Interviewer: The target is a STAS/SEC14 domain-containing protein from Flavobacteriaceae: MKILKLPYGKIFILEENIAEVIIDEGVVMDATMIDHYHEVLKSNLKAPFSLLVNKKHSYSYDFYAQKNLATIGEIVSMAVVAYNQVASMTTEILDKLPRKSAWNLKIFSDREEALKWIVHEQNKNKVTKS

The starting minibinder is: MSKKMMKKIFEALEEVFFSIGLSFIEVEQLLQTLLQNKDKVEKFWKKNGGKNADELYKFLKSLQ

Predicted structure:
């Protein structure tokens, strides 16, 4: 399994089209981190790809990051694993922010259920035109 | 506090977030304040008829 060590967290390449993302405790994601994060994903995954956003640690976003995170078209689904109420509630708010294209995002409290959903979403894309 | 009441309070906070454009850090702080003060927030919500998002925001700010 390929592990990408970043200044703000780690990315685990689970499959050619699936990555797990774990951001470090106390990080506030900013414009530079978001841009770097998107480039790392595009460079290391086969599009279209899915993300398992594992909120194992507490981290947040500045104004730019909350608007621009995961806006790249290569992302087809995101499963967010949230282990407490603040994490799940803030993820709900982030998902509702107005964007040109809505995220395909679902929130889980269990990592294995999140992975099952990602595999289902990937299979769904294989049978569609887009 | 019941799950139904928490959902209504959360929906009121979402209204404030989208209407005045709070930063994500501010949203997290308000949610933490709410969860740490559930009894006070429940009493406030019941007294105010459970309808005033702006008053809820001001109340939470006063607890910080």
């Amino acid at each position: 399994m390929k592990i990408l060590k970043l200044p703000y967290g780690k990315i685990f390449i689970l499959e050619e089209n699936i990555a797990e993302v774990i951001i470090d405790e106390g990080v506030v994601m900013d414009a530079t981190m978001i841009d770097h994060y998107h480039e790392v994903l595009k460079s290391n995954l086969k599009a279209p790809f899915s993300l398992l956003v594992n909120k194992k640690h507490s981290y947040s976003y500045d104004f730019y990051a909350q608007k621009n995170l995961a806006t790249i078209g290569e992302i087809v689904s995101m499963a967010v694993v949230a282990y407490n109420q603040v994490a799940s509630m803030t993820t709900e708010i982030l998902d509702k922010l107005p964007r040109k294209s809505a995220w395909n995002l679902k929130i889980f409290s269990d990592r294995e259920e999140a992975l099952k959903w990602i595999v289902h979403e990937q299979n769904k894309n294989k049978v569609t035109k887009s | 506090m019941s799950k139904k009441m928490m959902k209504k309070i959360f929906e009121a906070l979402e209204e404030v977030f989208f209407s005045i454009g709070l930063s994500f850090i501010e949203v997290e702080q308000l949610l933490q304040t709410l969860l740490q003060n559930k009894d006070k927030v429940e009493k406030f919500w019941k007294k105010n008829g459970g309808k005033n998002a702006d008053e809820l925001y001001k109340f939470l700010k006063s607890l910080q």

Designer: All structures and outcomes here are computed predictions, untested by experiment.

Interviewer: The first trial is Val27Leu, in the binder's second helix, where valine only grazes target Ile93. Would ordering it give me a better binder?

Designer: Yes, a far better one is predicted, and it becomes the current lead. Leucine rests against target Thr90 and Ile93, so its longer hydrophobic side chain probably fills space that valine leaves empty.

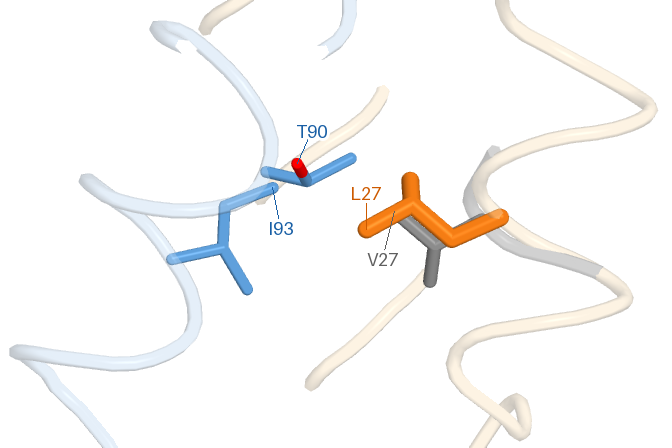
Val27Leu is shown with the old side chain gray, the new one orange, and target Thr90 and Ile93 blue. These views use one predicted model apiece and draw its polar contacts as dashes; the discussion ignores those that don't recur across predictions.

Interviewer: In the first helix, binder Phe18 lies against target Ile93, Lys96 and Leu97. Does Phe18Leu enhance binding?

Designer: No, it reduces predicted binding. Leucine keeps only the contact with target Leu97, suggesting that it covers this patch less well than the broad ring.

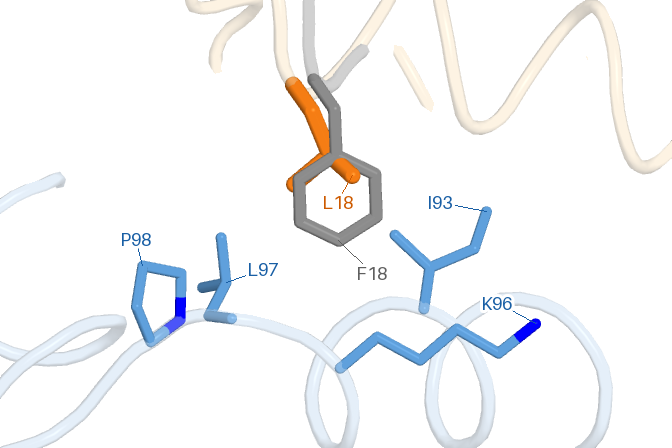
Phe18Leu is shown with target Ile93, Lys96, Leu97 and Pro98.

Interviewer: Categorise Phe10Ala+Ser23Asp+Leu31Tyr. Binder Phe10 touches target Met89 and Ile93, the loop's Ser23 meets target Phe63, and Leu31 meets target Val86 and Met89.

Designer: Strongly affinity-reducing, by prediction. No reliable bound arrangement emerges, so there are no new contacts to interpret. Removing one ring and adding another around target Met89 may spoil the fit.

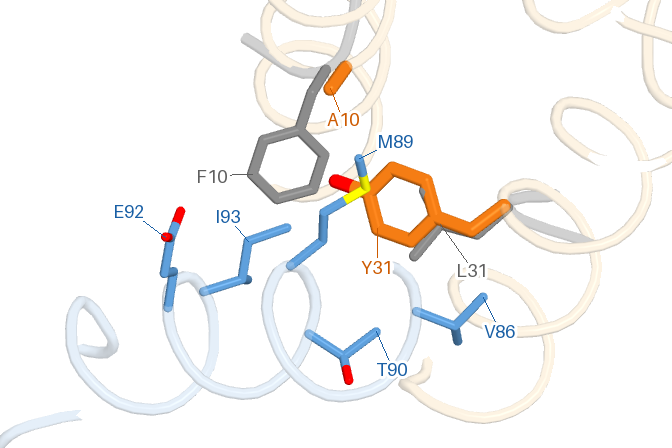
Leu31Tyr and Phe10Ala appear beside target Val86, Met89 and Ile93.

Interviewer: Binder Ile25, early in the second helix, touches target Val28. Would Ile25Val give me a better binder?

Designer: No, an equivalent one is expected, so isoleucine stays. Valine still reaches target Val28 and adds a backbone hydrogen bond with target Ser60, without evident benefit.

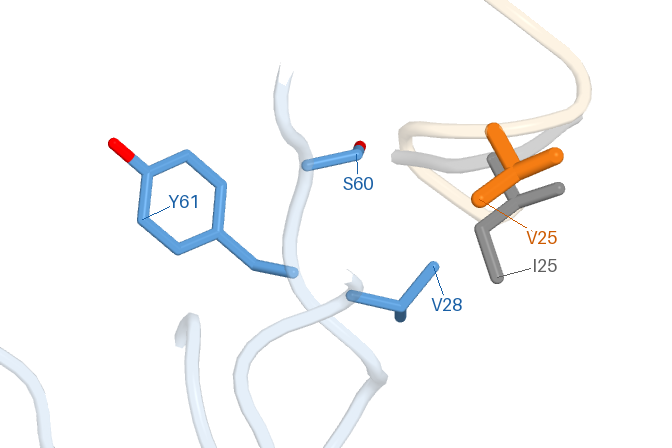
Ile25Val is shown with target Val28, Ser60 and Tyr61.

Interviewer: Does Phe10Met+Leu27Phe+Glu28Pro enhance binding? Binder Phe10 and Leu27 together cover target Met89, Thr90 and Ile93, while Glu28 hydrogen-bonds to target Ser60 and touches Thr90.

Designer: No, predicted binding falls sharply. On the target, methionine retains only Met89 and phenylalanine only Ile93, while proline loses the Ser60 bond. Proline may also strain the second helix, but the effects cannot be separated.

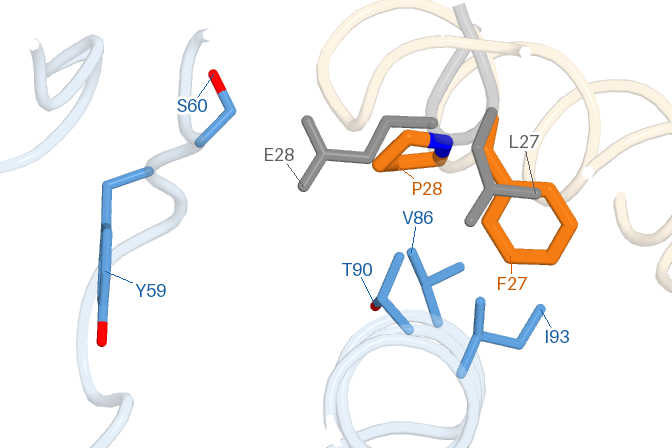
Glu28Pro and Leu27Phe appear with target Ser60, Val86, Thr90 and Ile93.

Interviewer: How would you categorise Leu27Ile, where leucine contacts target Thr90 and Ile93?

Designer: Affinity-neutral in the model, so leucine remains. Isoleucine contacts only target Ile93, which suggests that reaching this residue properly matters more than touching Thr90.

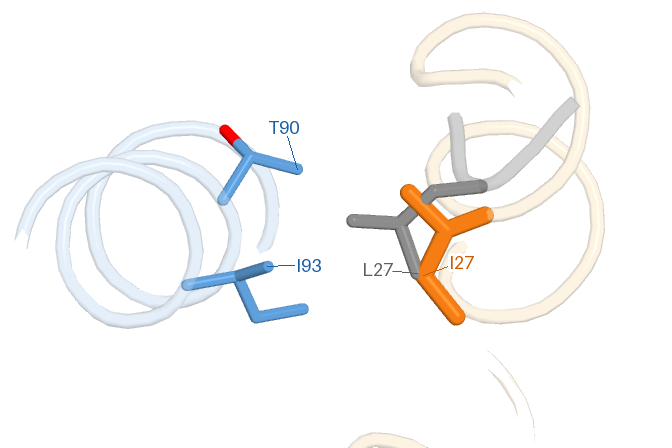
Leu27Ile is shown beside target Thr90 and Ile93.

Interviewer: Would Phe18Gln+Phe24Tyr be a better binder to order? Binder Phe18 covers target Ile93, Lys96 and Leu97; Phe24 sits among target Tyr61, Gln66, Thr90, Ile93 and Leu94.

Designer: No, it is predicted to be equivalent, and neither replacement is kept. Glutamine hydrogen-bonds to the backbone of target Lys96 and touches Pro98, while tyrosine keeps most of the old ring's neighbours. The new contacts may offset the lost hydrophobic packing.

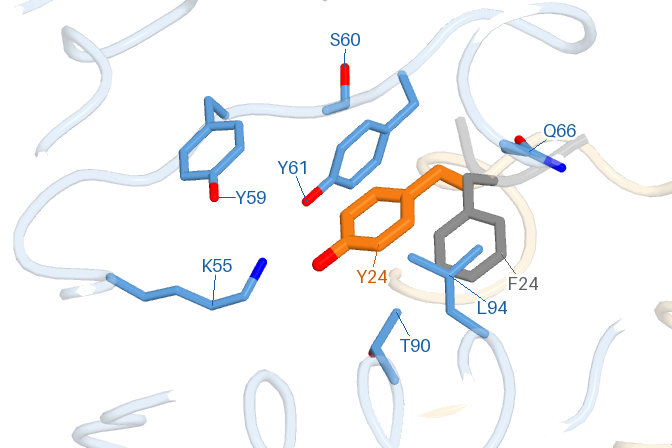
Phe24Tyr appears among target Ser60, Tyr61, Gln66, Thr90 and Leu94.

Interviewer: Does Ile25Pro+Glu28Gln enhance binding? The isoleucine touches target Val28, and the glutamate meets target Ser60 and Thr90.

Designer: Yes, it enhances predicted binding, and both replacements join the current lead. Proline rests on target Ser60. Glutamine keeps glutamate's partners, touches target Val86 and hydrogen-bonds to the backbone of target Tyr59. Its amide can donate a hydrogen bond, unlike charged glutamate, and proline often suits the start of a helix. Either could help.

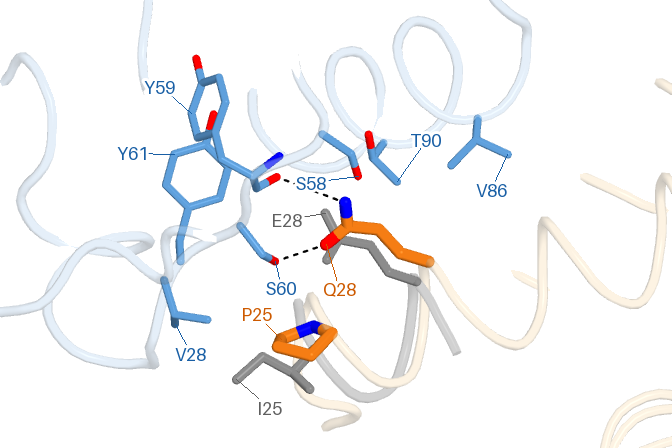
Glu28Gln and Ile25Pro are shown with target Tyr59, Ser60, Val86 and Thr90.

Interviewer: Categorise Met6Asp+Glu14Lys, in the first helix. Binder Met6 touches target Met89, and Glu14 forms a salt bridge with target Lys96, though it also sits near target Glu92.

Designer: Computed to be strongly affinity-reducing. Aspartate makes no lasting contact, and lysine touches only target Ile93. Losing the hydrophobic contact and the salt bridge probably outweighs any relief of repulsion from target Glu92.

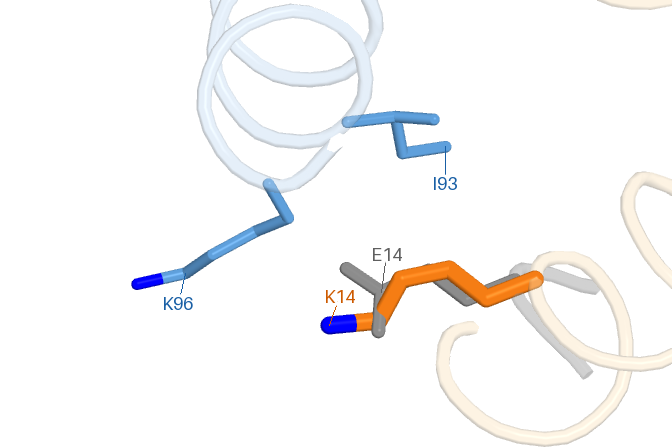
Glu14Lys appears beside target Ile93 and Lys96.

Interviewer: Would Leu22Tyr+Gln32Glu+Leu35Asp give me a better binder? In the binder's loop, Leu22 brushes target Phe63; in its second helix, Gln32 grazes target Val86 and Leu35 contacts target Gln85.

Designer: No, a far worse one is predicted. Tyrosine gains contacts with target Phe63 and Gln66, but both acidic side chains lie against target Val86, and binder Phe18 loses some packing. Placing charges on that hydrophobic surface is a plausible cost.

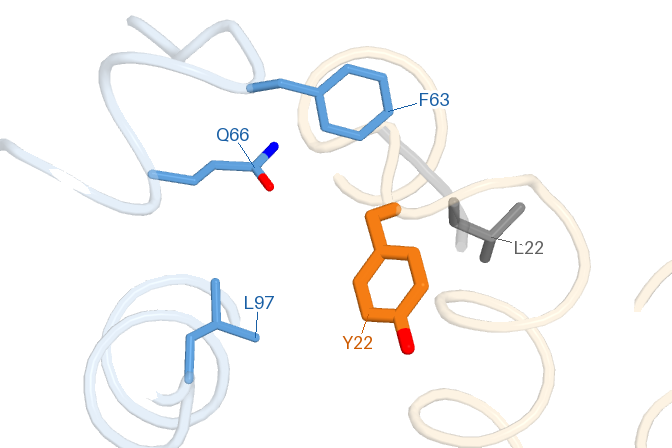
Leu22Tyr is shown with target Phe63, Gln66 and Leu97.

Interviewer: Does Ser23Glu+Leu27Met+Lys38Met enhance binding? Binder Ser23 touches target Phe63, Leu27 touches target Thr90 and Ile93, and Lys38, in the third helix, just reaches target Gln85.

Designer: No, modelled binding drops greatly. Glutamate hydrogen-bonds to the backbone of target Phe63, binder Met27 keeps only target Ile93, and Met38 has no stable partner. Isoleucine at 27 loses target Thr90 harmlessly, so these contacts don't readily explain the drop.

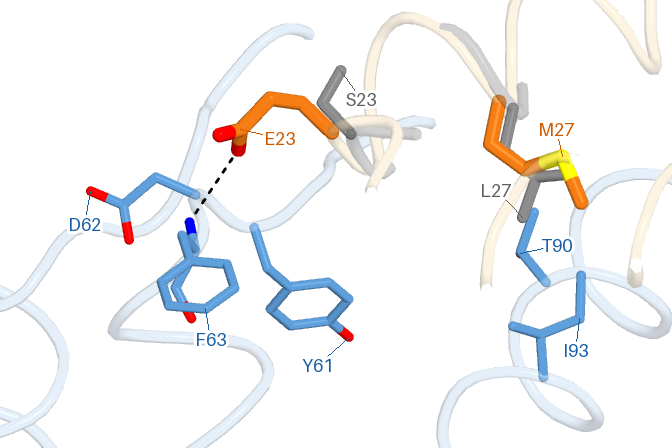
Leu27Met and Ser23Glu appear with target Asp62, Phe63, Thr90 and Ile93.

Interviewer: Categorise Lys7Arg+Phe24Val+Leu34Phe. Binder Lys7 and Leu34 make no consistent target contact, while Phe24 meets target Tyr61, Gln66, Thr90, Ile93 and Leu94.

Designer: Affinity-enhancing, by prediction, and all three enter the current lead. Arginine forms a salt bridge with target Glu92, despite nearby Lys96. Valine keeps target Tyr61, Gln66 and Leu94, and binder Phe34 finds no lasting partner. Binder Leu31, Gln32 and Leu35 gain packing. The bridge or a resettled second helix could be responsible.

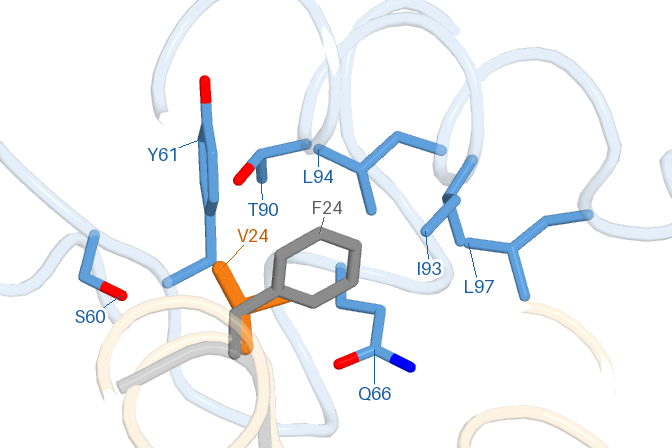
Phe24Val is shown among target Tyr61, Gln66, Thr90, Ile93 and Leu94.

Interviewer: Would ordering Val24Phe+Pro25Lys improve on that? The valine touches target Tyr61, Gln66 and Leu94, and the proline target Ser60.

Designer: No, a worse binder is expected. The ring trades target Gln66 for Ser60 and Thr90, lysine hardly reaches Ser60, and binder Gln28 loses its hydrogen bond there. The fit against this target loop seems disturbed.

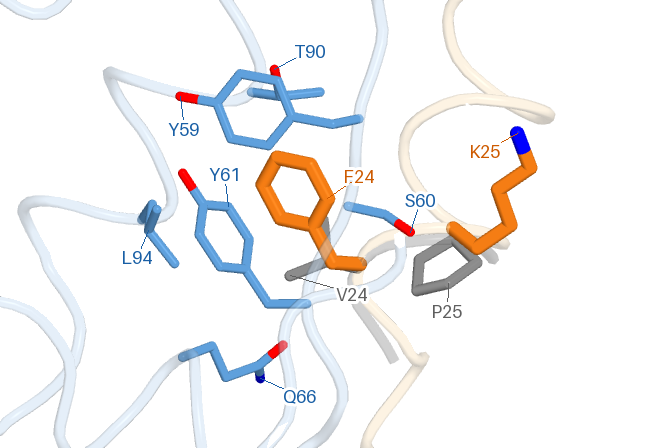
Val24Phe and Pro25Lys appear with target Ser60, Tyr61, Gln66 and Leu94.

Interviewer: Does Glu14Ala+Val24Phe enhance binding? It replaces the same valine, plus the glutamate that touches target Ile93 and pairs with Lys96.

Designer: No, predicted binding is much reduced. The ring makes the same contacts as in the previous trial, and alanine keeps only target Ile93. The larger drop points toward the missing salt bridge, without isolating it.

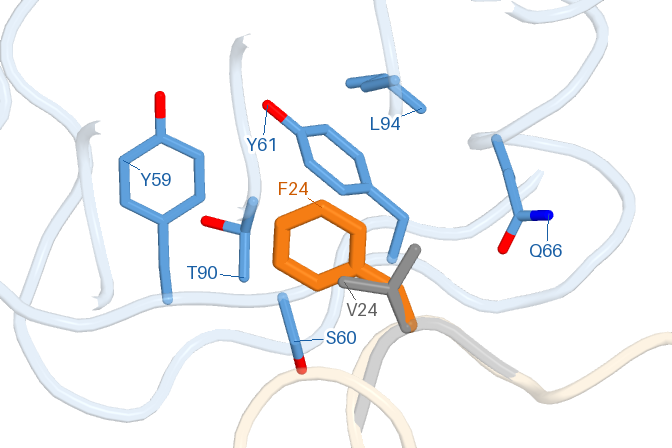
Val24Phe is shown with target Ser60, Tyr61, Thr90 and Leu94.

Interviewer: Categorise Phe18Ile+Pro25Leu+Leu35Thr. Binder Phe18 covers target Ile93, Lys96 and Leu97, Pro25 meets target Ser60, and Leu35 now spans target Gln85, Val86 and Met89.

Designer: Strongly affinity-reducing in the model. Leucine adds a backbone hydrogen bond with target Ser60, but isoleucine merely skims target Leu97 and threonine retains only target Gln85. Binder Arg7 also loses its salt bridge. Thinner packing at both ends of the target helix probably outweighs gains elsewhere.

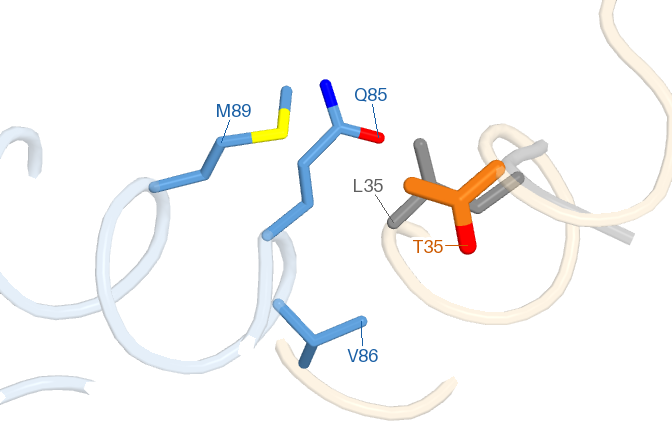
Leu35Thr appears beside target Gln85, Val86 and Met89.

Interviewer: Would Val24Leu+Leu27Lys+Gln28Asn give me a better binder? Binder Val24 meets target Tyr61, Gln66 and Leu94, Leu27 meets target Thr90 and Ile93, and Gln28 bonds to target Tyr59 and Ser60.

Designer: No, a far worse one is predicted. The binder shifts position, with leucine on target Glu25, asparagine faintly touching that region, and lysine without a stable contact. A charge facing target Ile93 may disfavor the original placement, and asparagine may be too short for glutamine's bonds.

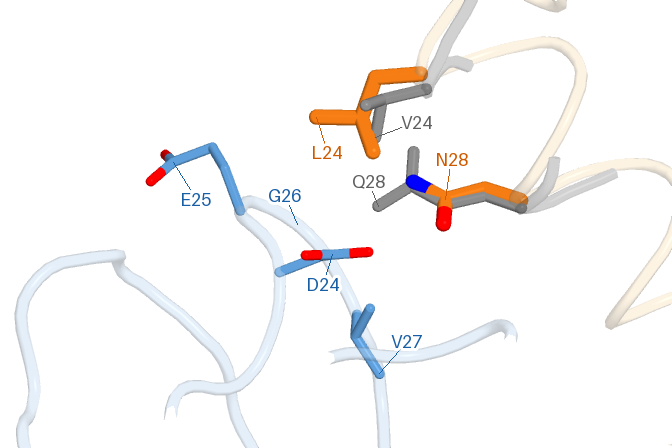
Val24Leu and Gln28Asn are shown near target Asp24, Glu25, Gly26 and Val27, with the old binder laid onto the new pose.

Interviewer: Which design comes out best overall?

Designer: The one carrying Lys7Arg+Phe24Val+Ile25Pro+Val27Leu+Glu28Gln+Leu34Phe, predicted to bind far better than the start, with a confidently modelled interface: MSKKMMRKIFEALEEVFFSIGLSVPELQQLLQTFLQNKDKVEKFWKKNGGKNADELYKFLKSLQ

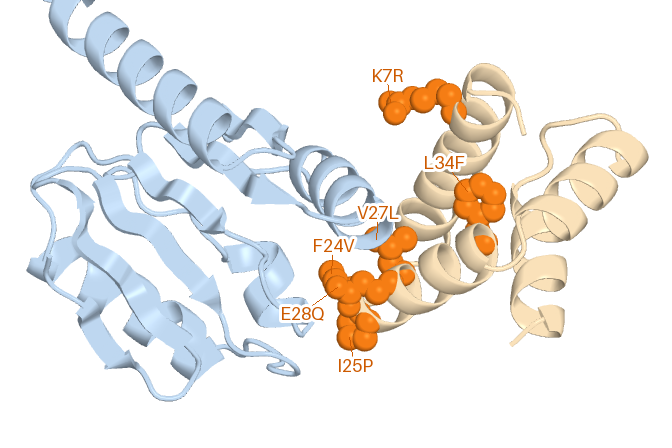
The final complex shows the target in pale blue and the binder in pale orange, with side chains that differ from the start as orange spheres.

Interviewer: What does this target want from a binder?

Designer: The predictions favor hydrophobic cover over target Val86, Met89, Ile93 and Leu97, supplied by binder Met6, Phe10, Phe17, Phe18, Leu27, Leu31 and Leu35. Single replacements give the clearest lessons: leucine or isoleucine over valine at 27, and phenylalanine over leucine at 18.

With less certainty, since these changed in combinations, they favor binder Arg7 and Glu14 opposite target Glu92 and Lys96, compact Val24 and Pro25 beside the target's Tyr59 to Tyr61 loop, and Gln28 hydrogen-bonding to it. They argue against charges at binder positions 6, 27 and 35, losing the acid at 14, shrinking Phe10, and proline at 28.